Designing a minibinder against a pyrroline-5-carboxylate reductase domain

How can a small helical protein cover a surface where hydrophobic patches lie among charged side chains and exposed loop backbone? Burying the patches is favorable, but every polar group covered along the way gives up water and needs a new partner. That was the problem posed by our target, a pyrroline-5-carboxylate reductase catalytic N-terminal domain-containing protein.

The target sequence was: MNITVIGRGHVGSGLSRRWQQAGHRVTALGREGGDASDAEVVVVAVPGDVIAAALRKVTGLAGQVTVDATNIYGTRDETYPSLSHQIKAVIGGPTAKSFSTVFAAAYEETDAQRITPSNLFAAEPGAKEVTERLIRDAGFDPLYVGDLDPGARLLENSSALTRALAAQIGPFFYRYGRPGEL

The starting binder was: QSELVERLLEEFREAFERMLEAMEEGDSEESEEAYDAFVDVLYDIFDEMQDNLTYAERDYMFKKMAKIQSQ

All structures and binding outcomes here came from computation, with nothing measured. The binder met the target through its second and third helices, and each mutant was made from the best design so far and compared with it.

We began with E32P+A56N+A66E. Binder E32 had formed a salt bridge with target R56, A56 had rested on target A167, and A66 had grazed the target's Y73 to T75 loop. The predicted effect was strongly negative. No reliable binding pose emerged, so the cause was unclear, although proline can disrupt a helix.

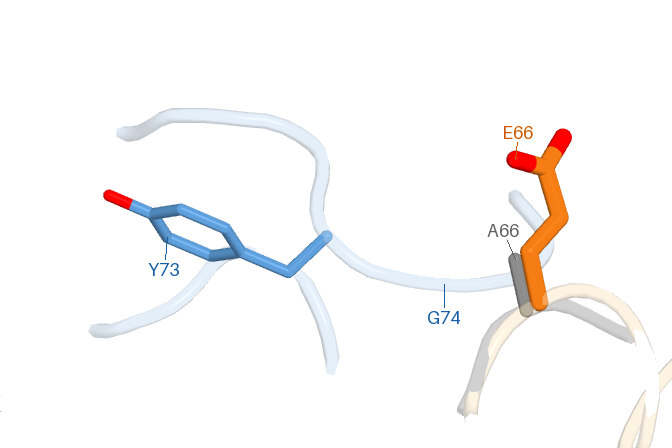
A66E, overlaid on the earlier pose near target Y73 and G74, with the old side chain gray, the new one orange and target residues blue. In every panel, a dashed line is a polar contact in that particular model; some don't hold up in repeat predictions, and the text doesn't count them.

D40S+D44N+A56L removed two acids near target R31, which D40 had brushed and D44 had paired with, and enlarged the alanine on target A167. This mutant underperformed in silico. L56 kept that contact, but the R31 bridge from position 44 vanished, as did both bridges to target R56. Lost charge pairing probably contributed.

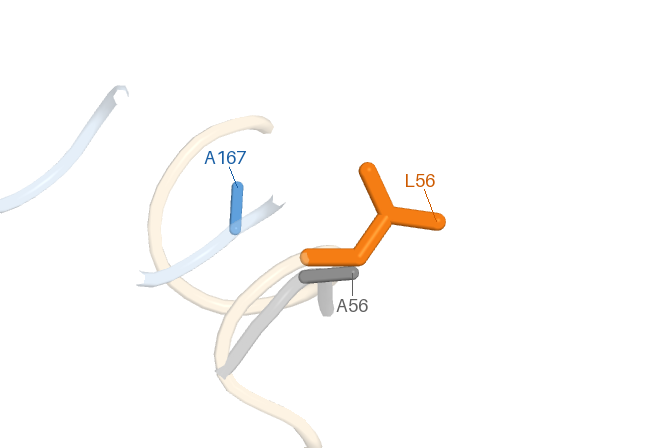
A56L beside target A167.

In Y43W+F46N+A56L, the old tyrosine had lain against target R31 and V50, the phenylalanine against target P47 and Y73, and the alanine against target A167. Predicted binding was essentially unchanged. W43 additionally reached target V46 and P47, and N46 hydrogen-bonded to target Y73, but losing the bridges to target R56 may have offset these gains.

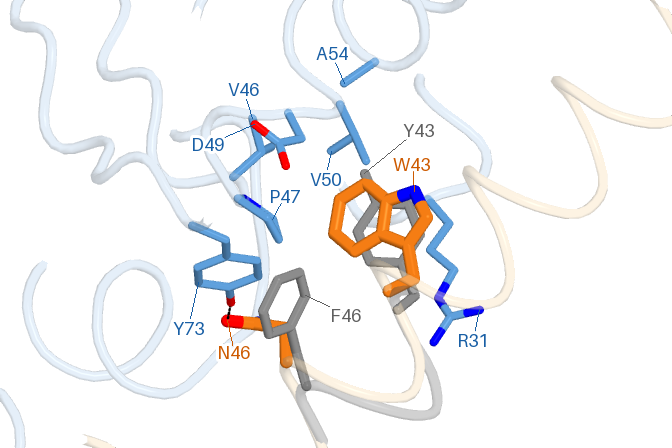
Y43W+F46N among target R31, P47, V50 and Y73.

Next came Y35W+D36Y+Y43I+Q69A. Binder Y35 and Q69 had hydrogen-bonded to target D49, D36 had paired with target R56, and Y43 had covered target R31 and V50. The combination was predicted to weaken binding greatly. The binder could not be placed with confidence, perhaps because several polar anchors went at once.

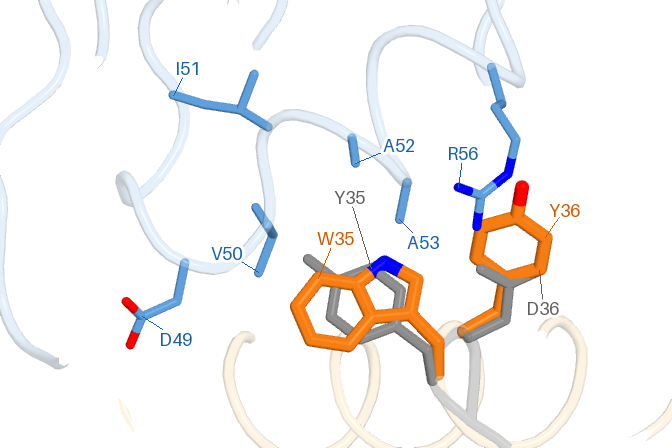
Y35W+D36Y, overlaid on the earlier pose near target D49, A53 and R56.

E32D+Q50E+Q69K altered the glutamate paired with target R56, the glutamine on target H10, and the glutamine bonded to target D49 and T75. It was predicted to strengthen binding and replaced the starting binder as the best design so far. D32 lost contact, but E50 hydrogen-bonded to the backbone of target H10 and K69 formed a salt bridge with target D49. Either new interaction could explain the gain.

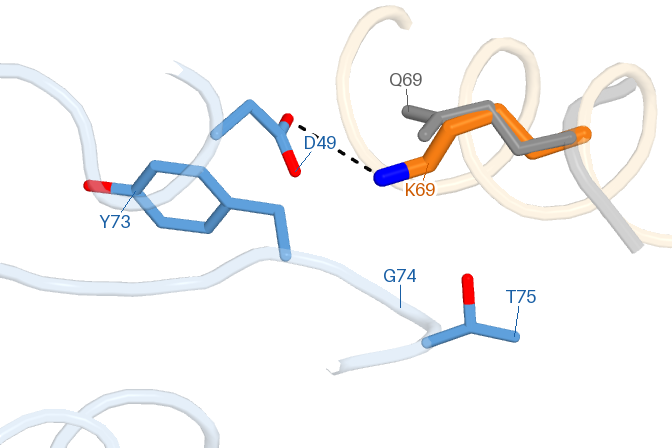
Q69K beside target D49, Y73, G74 and T75.

On that background, L42V+F46S+D59H changed residues that had touched target V50, P47 and A167, respectively. The mutant outperformed in silico and was carried forward. S46 made little contact, whereas V42 nestled among target P47, D49, V50 and Y73, and H59 spanned target A164 and A167. Smaller side chains may have let the second helix settle closer, and histidine plausibly suited the alanine patch better than a charged aspartate.

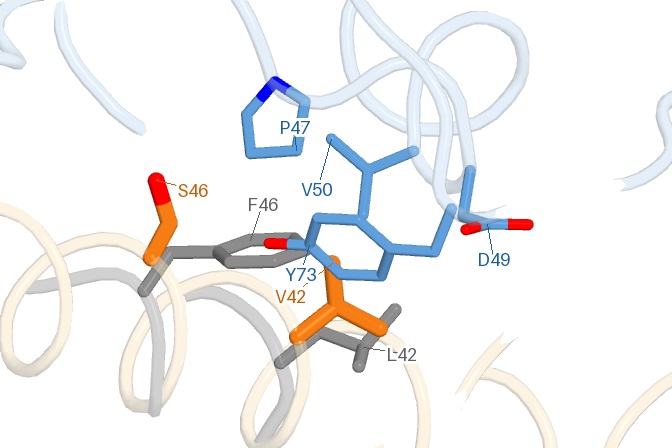
L42V+F46S with target P47, D49, V50 and Y73.

Then came Y35F+V39I+F62I+K69R. Binder Y35 had bonded to the backbone of target A53, V39 had touched target V50 and A53, and F62 had met target I72, Y73 and R163. K69 had held target D49 and the backbone of Y73 and T75. These mutations were expected to reduce affinity. Most packing survived and R69 kept the salt bridge, but the backbone hydrogen bonds from positions 35 and 69 disappeared, a likely cost.

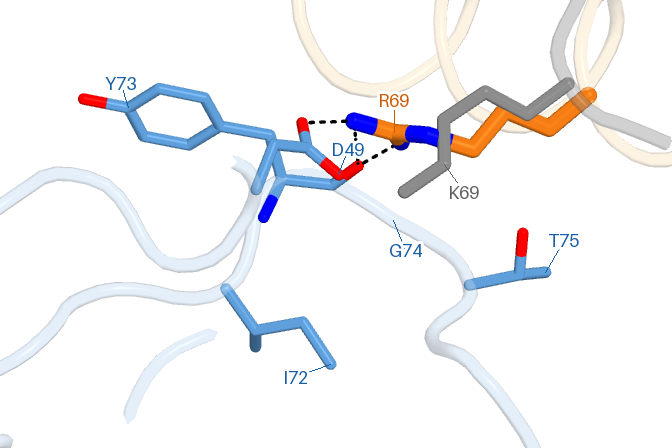
K69R near target D49 and the I72 to T75 loop.

Y35L+Y43V+M49V replaced the tyrosine bonded to target A53, the tyrosine across target R31, P47 and V50, and a methionine on target Y73. This set was predicted to diminish binding sharply. L35 offered no hydroxyl for hydrogen bonding, V43 reached only target R31, and V49 had no lasting contact. The shorter side chains apparently left too much surface uncovered.

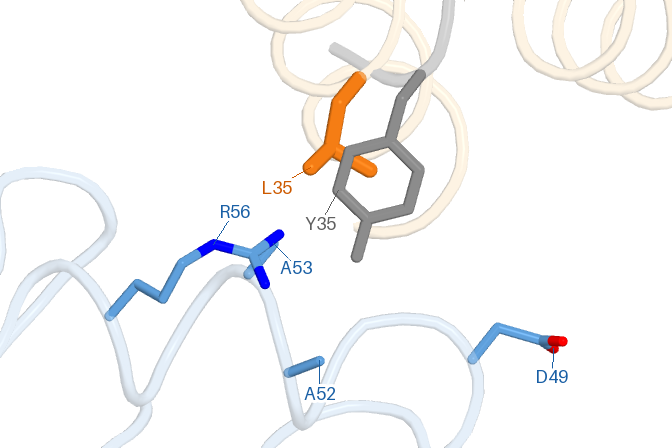
Y35L with target D49, A52, A53 and R56.

Y43N+M49L+Y55V revisited the binder's contacts with target R31, P47, V50 and Y73, and changed the ring lying on target F103, A166 and P171. It underperformed badly in silico. With no dependable complex to inspect, we could only suspect that removing two broad aromatic contacts was responsible.

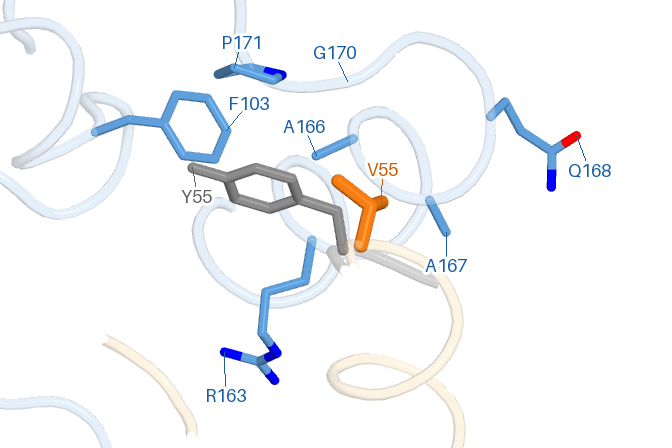
Y55V, overlaid on the earlier pose near target F103, A166 and P171.

In F38L+F62G+A66F, the original residues had touched target D49, packed against target I72, Y73 and R163, and skimmed target Y73 and G74, respectively. Here the predicted effect was negative. F66 gained packing on target G74 and T75, but L38 and G62 contributed almost none. The added ring may not have repaid those losses, and glycine may have loosened the helix.

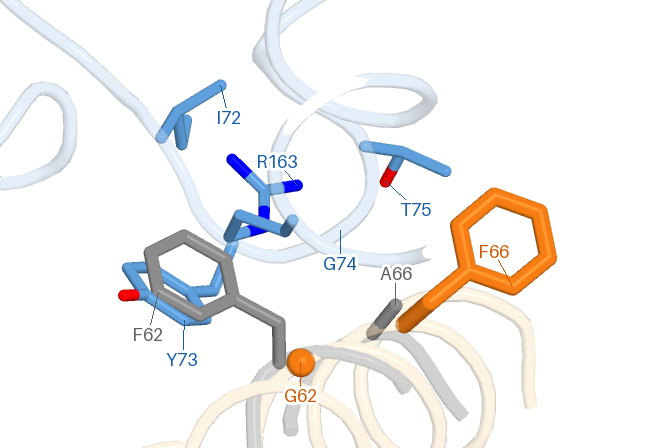
F62G+A66F beside target R163 and the I72 to T75 loop.

We then examined D36M+V39A+A56P+A66G. By now binder D36 had no stable partner, while V39 lay on target V50 and A53, A56 on target A167, and A66 just beside target Y73 and G74. The mutant was expected to enhance affinity and became the best design so far. M36 packed against target A53, A39 kept V50, P56 kept A167, and G66 remained peripheral. Binder D32 also paired with target R56, and Y35 added a hydrogen bond to the backbone of target D49. The second helix seemed better seated, though no single mutation could take the credit.

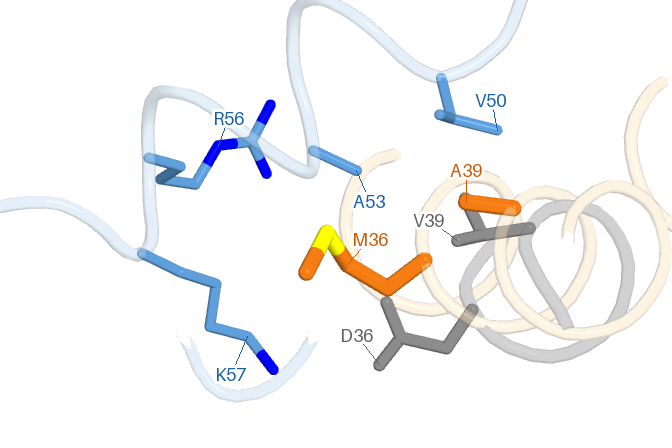
V39A+D36M with target V50, A53, R56 and K57.

E11L+S31A+D51N changed two residues without regular target contact and an aspartate hydrogen-bonded to target H10. The predicted effect was neutral, and the mutations were not kept. L11 and A31 stayed out of the interface, while N51 preserved the bond, suggesting that it needed no charge.

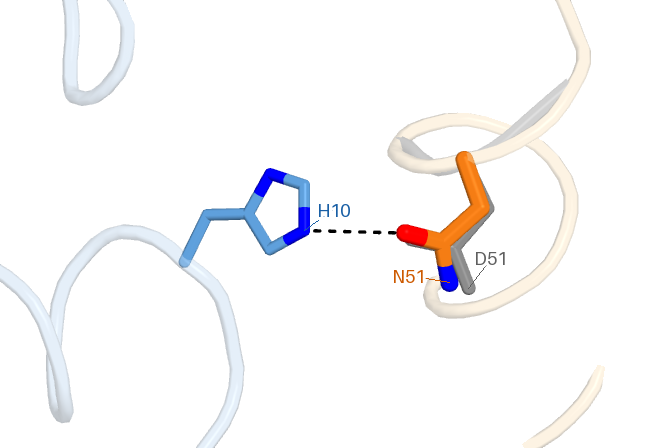
D51N beside target H10.

In E50R+Y55H+P56E+F62V, the glutamate had bonded to target H10, the tyrosine had covered target F103, A166 and P171, the proline had touched target A167, and the phenylalanine target I72, Y73 and R163. Together they were predicted to weaken binding. R50 found the backbone of target R8, but H55 retained only P171, E56 lost contact and V62 lost I72. Thinner packing along the third helix was a plausible cause.

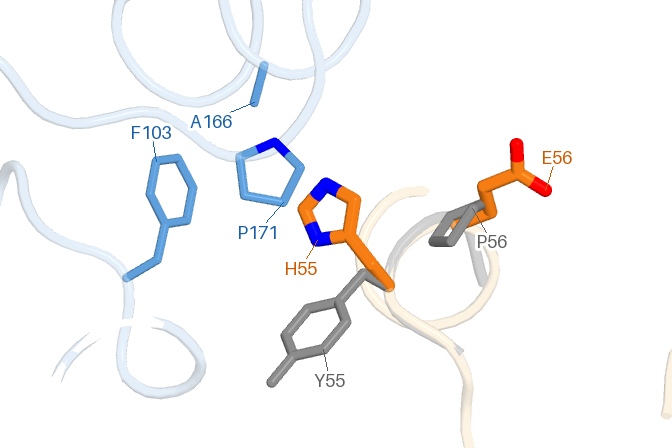
Y55H+P56E near target F103, A166 and P171, with the old binder overlaid on the new pose.

M49L+E50M+P56A+K69Y replaced residues contacting target Y73, H10, A167 and D49, respectively. It was expected to reduce affinity substantially. Each new side chain still met that partner, but M50 lost the backbone bond to target H10. Y69 exchanged the salt bridge for a hydrogen bond and gave up the backbone bonds to target Y73 and T75. Packing alone apparently could not replace these polar interactions.

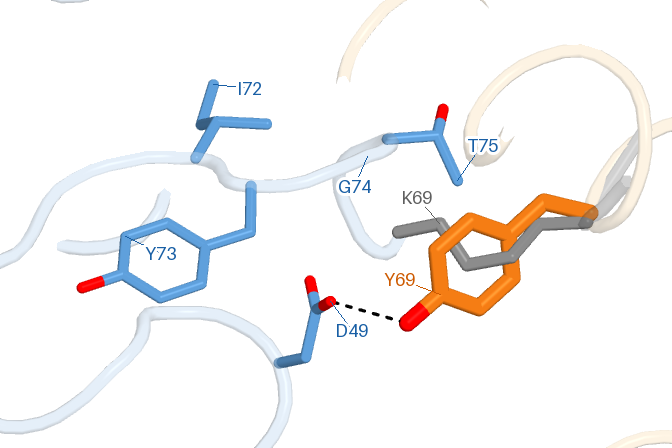
K69Y with target D49 and the I72 to T75 loop.

F16Y+D40E+F62A changed a residue outside the interface, an aspartate paired with target R31, and the ring against target I72, Y73 and R163. It performed about equally in silico and was not adopted. Y16 stayed clear of the target, E40 kept the salt bridge, and A62 still touched target Y73 and R163. The ring therefore seemed dispensable, and earlier losses involving position 62 may have owed more to the accompanying mutations.

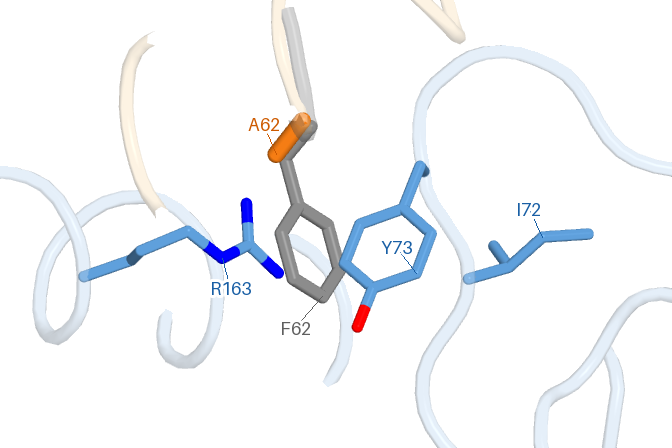
F62A beside target I72, Y73 and R163.

The overall best design combined E32D+Q50E+Q69K, L42V+F46S+D59H and D36M+V39A+A56P+A66G. It far outperformed the starting binder in silico, with a confidently modelled interface.

Its sequence was: QSELVERLLEEFREAFERMLEAMEEGDSEESDEAYMAFADVVYDISDEMEDNLTYPERHYMFKKMGKIKSQ

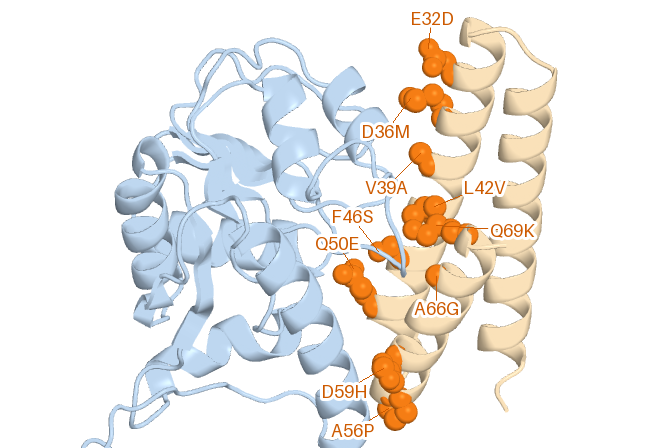
The whole final complex, with the target pale blue, the binder pale orange and side chains that differ from the start as orange spheres.

So what did this target want? The predictions favored polar anchors around a closely fitted center, although mutations always came in groups, so individual roles remained inferences. The anchors were binder K69 against target D49 and the nearby loop backbone, E50 and a hydrogen-bonding residue at 51 against target H10, and acids at 40, 44 and 47 around target R31, with another at 32 for target R56.

They also favored three aromatic residues on the binder: Y35, with its hydroxyl reaching the target backbone, a large ring at 43 over target P47 and V50, and Y55 against target F103, A166 and P171. Small residues suited binder positions 39, 42 and 46, while M36, P56 and H59 covered the target's helical alanines and M49 lay on target Y73. What the predictions disfavored were combinations that shrank those three rings, neutralized the acids facing target R31, or sacrificed the hydrogen bonds from binder positions 35, 50 and 69 to the target backbone.